The binder covers a patch of a Thermovibrio gamma-glutamylcyclotransferase family protein made up of a helix with exposed acidic and amide side chains, the aromatic-rich loop that follows it, and a neighbouring tryptophan-bearing loop. The binder is an antibody Fv, numbered sequentially along each chain. All structures and changes in binding are computed from modelled interfaces, not measured.

Target sequence: MRELVFVYGTLKRGFWNNALLKRARFIGKGITLEKFKLYTVGFPYAVPDEEGLPLKGEVYEVDEKTLLELDNLEGYPIHYKRKRVKVKLNTRKEVEALMYYRKEPKGTPVPPKGKFFVWEGE

Starting design: VH: QVQLQQPGAELVRPGASVKLSCKASGYTFTYYNMNWFKQRPDQGLEWIGRISPLYGYAHYNQKFKDKAILTVDRSSSTAYMQLSSLTSEDSAVYYCTRIPPQFFIDEGLDYWGQGTSVTVSS VL: DVVMTQTPLSLPVSLGDQASISCRSSQTLLKKGGPNFLHWYLQKPGQSPKLLIYKASNRASGVPDRFSGSGSGTDFTLKISRVEAEDLGVYFCSQRNVLTITFGGGTKLEIK

Computed backbone of the complex, before any changes:
Amino acid sequence: MRELVFVYGTLKRGFWNNALLKRARFIGKGITLEKFKLYTVGFPYAVPDEEGLPLKGEVYEVDEKTLLELDNLEGYPIHYKRKRVKVKLNTRKEVEALMYYRKEPKGTPVPPKGKFFVWEGE
Amino acid sequence: QVQLQQPGAELVRPGASVKLSCKASGYTFTYYNMNWFKQRPDQGLEWIGRISPLYGYAHYNQKFKDKAILTVDRSSSTAYMQLSSLTSEDSAVYYCTRIPPQFFIDEGLDYWGQGTSVTVSS
Amino acid sequence: DVVMTQTPLSLPVSLGDQASISCRSSQTLLKKGGPNFLHWYLQKPGQSPKLLIYKASNRASGVPDRFSGSGSGTDFTLKISRVEAEDLGVYFCSQRNVLTITFGGGTKLEIK
């Protein structure tokens, strides 16, 4: 079973948890259609919010083993929740991908960059 | 109060197997990974692997993939490590530890069992 | 694989002295957009290791302020401003990443 996963934080290429995606197929960079606000406590998390902005990130195709490793990293379903979101890839194709998020804000707001949120480290 | 209870000592013969236990209490067992370490007096601490109690998924240090098997019993909140084909090199103290997910380490709270001293003697 | 090298292996001190322990990693522990994933532990005789410092310089809850960590990349230092009897034991540096956890060989802090 294969799934698409949208990542926007420490799992992105070049950040410290990306190693869990070494065997995953990179699909592309993209932006969510749904709006979020972004927060940090030393690592980022997104909260769905109609007054937020689209979230910029990366989409990977993962197998079931990799998805279990991601769920374990994120502490799903306890610390993070997971849902399907629509992502517009830089190629302009729309895909649905799983995304980890929190229901409630915690920590420090991350300011937007232009018309979207993107986390580039602490 | 979080506690990880390990038996104090195990005396085993070369070539045999041993199954070490780590009984967790004071928290919801499935919410956190359980890690295992080996310590010999002259070699410090070696990480053996970790297991997710929720998923039963284990990730091993390559050095130990043919030596150790990590399992859990959710109903008794107990983690197990089976060591096989024992030799004198396996004589050590073995610790179970609950280390929070990497992004929660900011609380500075690791929980360690007291360790089980395994002696492999003919 | 990440190799962690500690110096000295043994550090004899008098109570009240300042102590300094060095840890060097074979690979940089500084990650893009993040902290150095270097941690310090104290193991007292007959006890399990206890976390002292995480992410190079942050004291764990309940750790006295006489302990401080510094460094970045490949070179890290743990300092104890005034050694007390309860500080004696073996100090370990450790790296953690999502794949592996590695410890240094330890530094024994002991009374002269």

Initially, the heavy-chain CDRs lie mainly along target K65 to Y80, while the light-chain CDRs cover target G14 to L20 and reach E122. The baseline is the best design so far, beginning with this one.

## Design 1

Heavy-chain F103→G with light-chain F37→L is predicted to impair binding. Heavy-chain F103 rests against target F43, E74 and Y80, whereas glycine only grazes F43 and Y80. At light-chain 37, leucine loses the ring's contact with target W16. New contacts from heavy-chain Y31 and Q102 apparently cannot offset the lost aromatic surface.

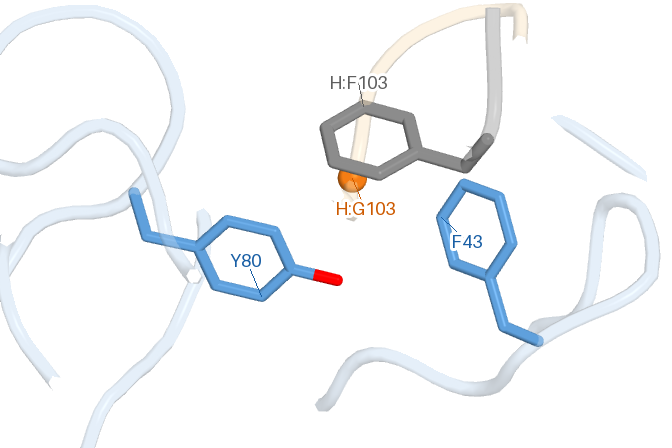
Heavy-chain F103→G near target F43 and Y80, with the old binder superposed on the new pose; old side chains are gray, new ones orange and target residues blue. Only one of the repeated predictions is pictured each time, with dashes for its possible hydrogen bonds; the text counts only contacts that most of the models share.

## Design 2

Heavy-chain Y55→T with light-chain K32→P and G33→S is predicted to be damaging. Threonine loses the tyrosine's packing against target D71 and its hydrogen bond to the Y76 backbone. In the light chain, P32 only brushes target G14 and F15, which lysine covers, and S33 meets target F15 and G121 but lacks glycine's backbone hydrogen bond to E122.

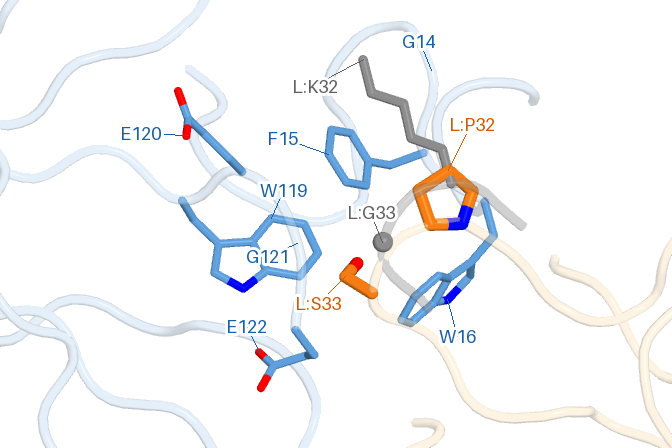
Light-chain K32→P and G33→S beside target G14, F15, G121 and E122.

## Design 3

Heavy-chain R50→F, L54→H and F103→W together are predicted to improve binding. F50 packs against target N72 and H54 against target P77, where their predecessors make only glancing contact. The larger W103 ring keeps target F43 and E74, trading Y80 for G75 and H79. Heavy-chain Q102 also gains a hydrogen bond to target N17. Fuller coverage plausibly explains the gain, though no single mutation can be credited. All three enter the baseline.

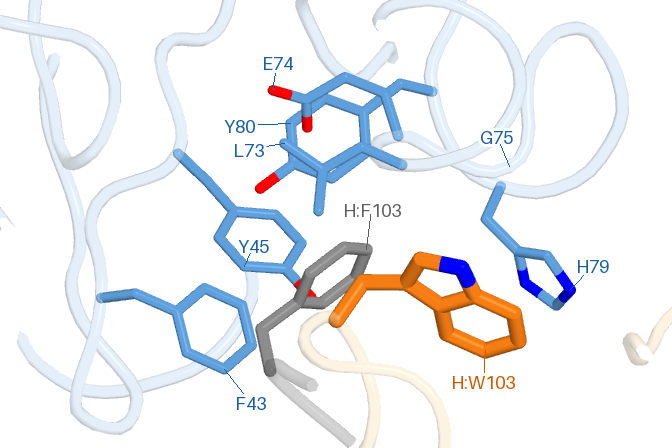
Heavy-chain F103→W among target F43, E74, G75, H79 and Y80.

## Design 4

Heavy-chain N33→S, Y55→D and F104→Y are predicted to be severely damaging. No reliable pose emerges, so the new contacts are unknown. In the baseline, N33 and F104 hardly reach the target, while Y55 lies against target L68 and D71 and bonds to the Y76 backbone. Aspartate there might be repelled by target D71.

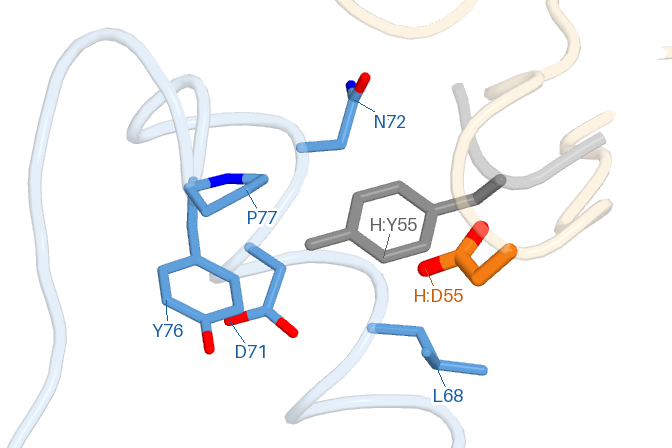
Heavy-chain Y55→D with target L68, D71 and Y76.

## Design 5

Heavy-chain N33→L, Y55→F and Y57→Q are predicted to impair binding strongly. The model cannot place this binder with confidence. Both tyrosine hydroxyls disappear, which may cost the baseline's hydrogen bonds from Y55 to target Y76 and from Y57 to target E69.

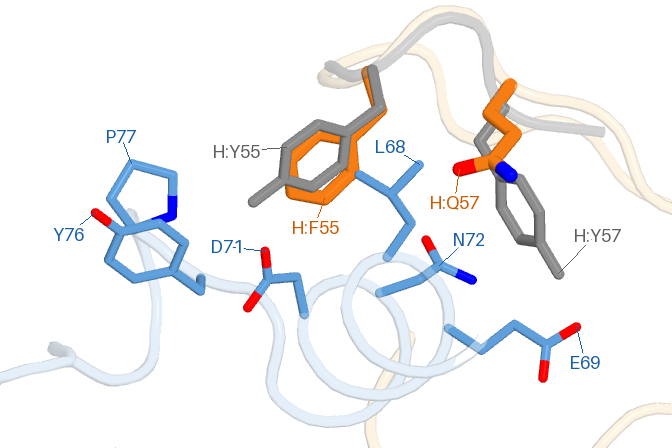
Heavy-chain Y55→F and Y57→Q with target E69, D71 and Y76.

## Design 6

Heavy-chain Y31→R and F104→Y with light-chain L99→F are predicted to be highly damaging. Y104 gains packing against target T10, W16 and F43 and a hydrogen bond to E74. However, R31 gives up target I78, and F99 shifts from target A19 to L20. Heavy-chain H54 also leaves target P77, and heavy-chain Q102 loses its bond to target N17. These scattered losses seem to outweigh the local gain.

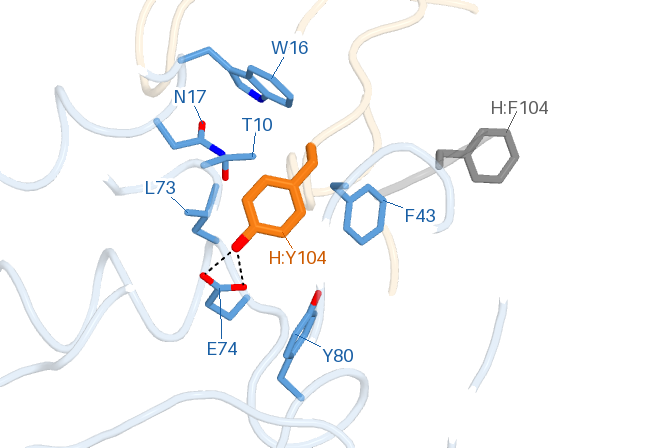
Heavy-chain F104→Y near target T10, W16, F43 and E74, with the old binder superposed on the new pose.

## Design 7

Heavy-chain F50→I with light-chain G34→E is predicted to impair binding severely, and yields no dependable pose. Isoleucine removes the flat ring lying on target N72. Glutamate puts a charge near target W16 and may restrict a loop that glycine keeps flexible, but neither explanation can be checked.

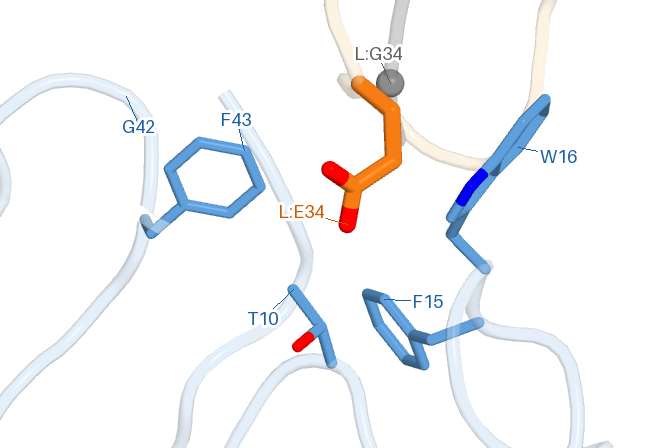
Light-chain G34→E near target F15 and W16.

## Design 8

Predicted binding is greatly impaired by heavy-chain Q102→L with light-chain G33→K. The glutamine hydrogen-bonds to target W16 and N17, whereas the nonpolar leucine finds no lasting contact. K33 rests on target F15 but loses the backbone bond to E122. Both sites thus give up polar anchors, a likely source of the loss.

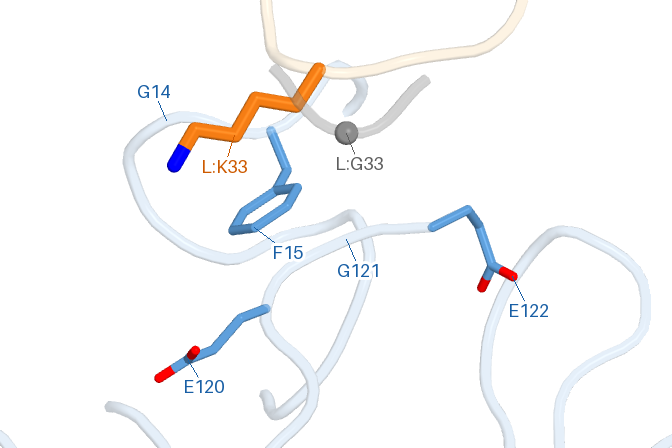
Light-chain G33→K beside target F15 and E122.

## Design 9

Heavy-chain Y57→N, Q102→E and I105→Q are predicted to be very damaging. The pose is too uncertain to assign contacts. The original residues engage target E69, the W16–N17 pair and K106, respectively. Asparagine may be too short to reach E69, and glutamate lacks the side-chain hydrogen-bond donor of glutamine.

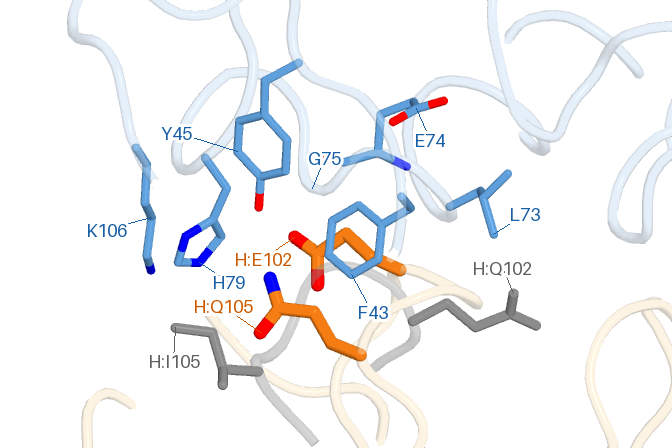
Heavy-chain Q102→E and I105→Q near target L73, E74 and K106, with the variant superposed on the earlier design's pose.

## Design 10

Heavy-chain H54→V, Q102→W and W103→M are predicted to impair binding. V54 no longer reaches target P77. W102 lies against target W16, N17 and L73 without glutamine's hydrogen bonds, and M103 keeps target F43 and E74 but exchanges G75 and H79 for Y80. Added bulk at 102 appears not to compensate.

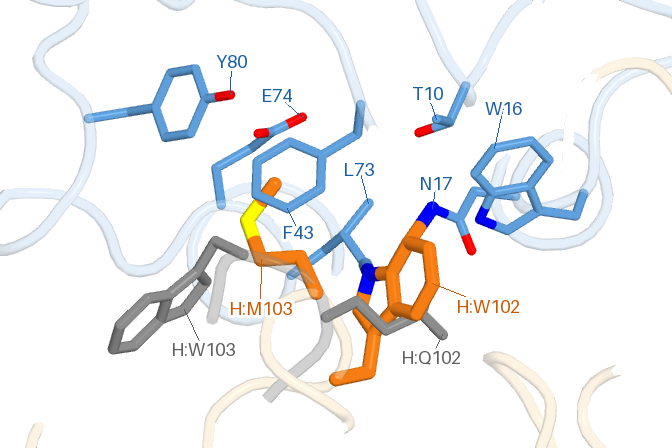
Heavy-chain Q102→W and W103→M among target W16, N17, F43, E74 and Y80.

## Design 11

Heavy-chain F50→Y and Y55→F with light-chain G34→D are predicted to impair binding substantially. Y50 hydrogen-bonds to target N72 in place of packing. F55 lies on target D71 and N72 but has no hydroxyl for the Y76 backbone. Light-chain D34 and P35 settle against target W16, while light-chain G33 loses its bond to target E122, suggesting an unfavourable loop shift.

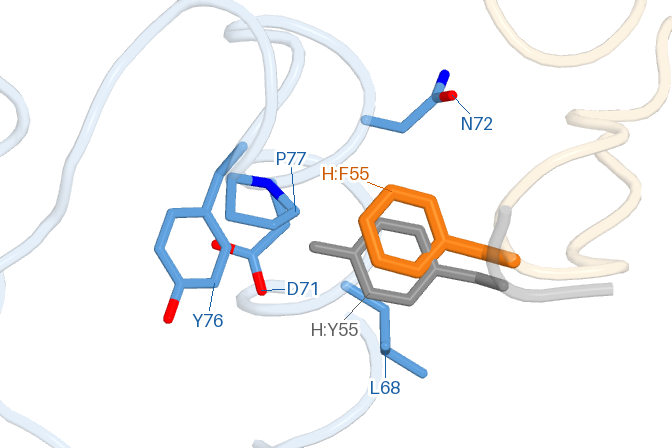
Heavy-chain Y55→F beside target D71, N72 and Y76.

## Design 12

Heavy-chain Y31→V, N33→L and F50→W are predicted to be strongly damaging. The short valine loses target I78. L33 now packs against target N72 while W50 only skims it, perhaps because the two enlarged side chains compete for space. Heavy-chain Q102 also loses its bond to target N17.

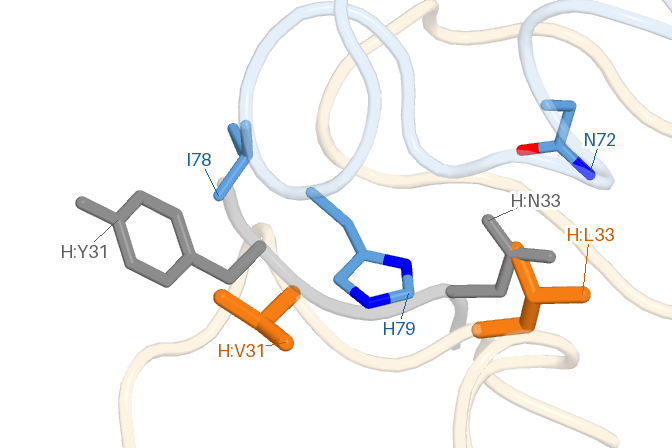
Heavy-chain Y31→V and N33→L near target N72, I78 and H79.

## Design 13

Heavy-chain F50→W with S52→W is predicted to be advantageous. With heavy-chain N33 retained, W50 maintains the packing on target N72. W52 covers target D71 and N72, where serine scarcely reaches N72. Heavy-chain Y57 adds contact with target K65, and heavy-chain H59 bonds to target E69. Broad rings against the helix seem to outweigh the loss of the heavy-chain H54 contact with target P77 and of the heavy-chain Y55 contacts with target D71 and Y76. Both mutations join the baseline.

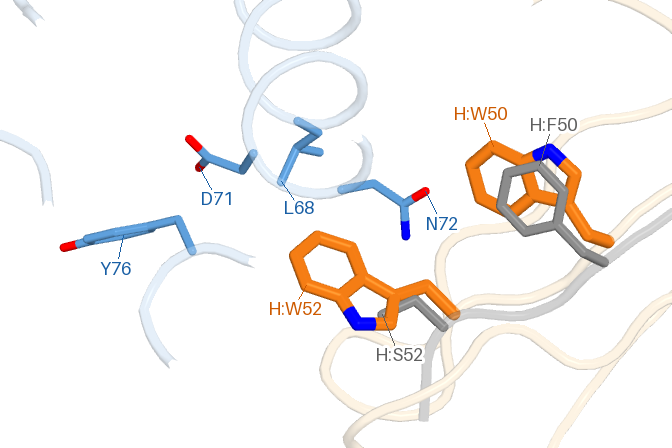
Heavy-chain F50→W and S52→W beside target D71 and N72.

## Design 14

Heavy-chain Y57→F with light-chain G34→N and V98→M is predicted to be damaging. F57 still packs along target K65, L68 and E69, but the hydrogen bonds to E69 from this position and heavy-chain H59 vanish. In the light chain, N34 meets target W16, but G33 loses target E122, M98 loses valine's contacts with target N17 and L20, and L99 leaves target A19. Both chains appear to loosen.

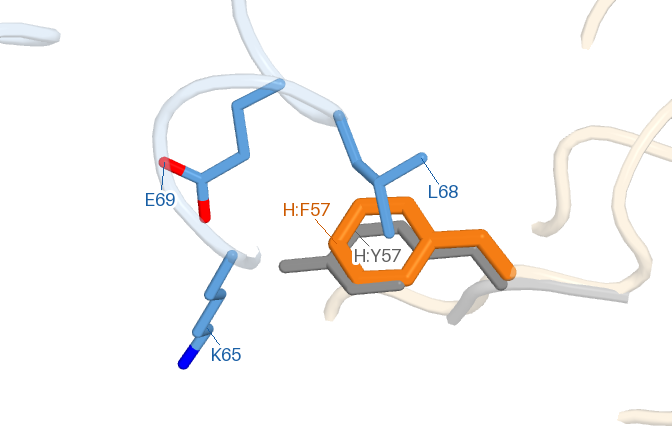
Heavy-chain Y57→F beside target K65, L68 and E69.

## What the target favours

Design 13 is the best overall and is predicted to bind far better than the start, with a confidently modelled interface. It carries heavy-chain R50→W, S52→W, L54→H and F103→W.

Final design: VH: QVQLQQPGAELVRPGASVKLSCKASGYTFTYYNMNWFKQRPDQGLEWIGWIWPHYGYAHYNQKFKDKAILTVDRSSSTAYMQLSSLTSEDSAVYYCTRIPPQWFIDEGLDYWGQGTSVTVSS VL: DVVMTQTPLSLPVSLGDQASISCRSSQTLLKKGGPNFLHWYLQKPGQSPKLLIYKASNRASGVPDRFSGSGSGTDFTLKISRVEAEDLGVYFCSQRNVLTITFGGGTKLEIK

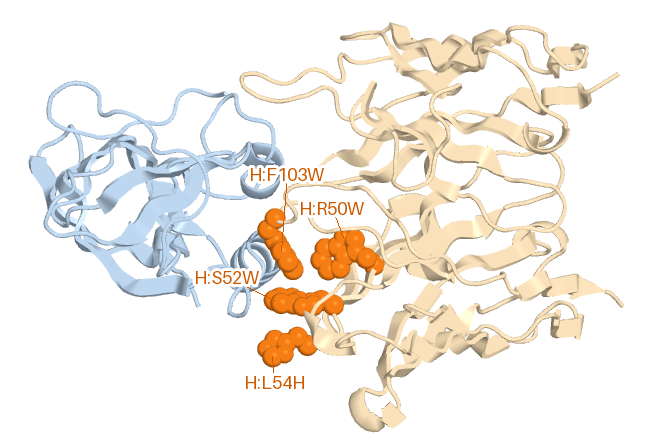
The final complex, with the target in pale blue, the binder in pale orange and side chains that differ from the start as orange spheres.

Every design changes several positions, so individual preferences remain inferences. The predictions favour large aromatic faces on the heavy chain: W50 and W52 over target D71 and N72, W103 against target E74, G75 and H79, and Y31 on target I78. They also favour polar partners, with heavy-chain N33 bonding to target N72, heavy-chain Y57 and H59 to target E69, and heavy-chain Q102 to target W16 and N17. Heavy-chain 55 fares best as tyrosine, although its bond to target Y76 appears dispensable.

On the light chain, the predictions favour keeping K31 and F37 against target W16, K32 against target F15, compact hydrophobic V98 and L99 against target N17, A19 and L20, and glycines at 33 and 34. Every replacement of either glycine that gives a reliable pose coincides with loss of the backbone bond to target E122. The predictions disfavour designs that shrink contacting rings, add acidic side chains or trade these hydrogen bonds for packing alone.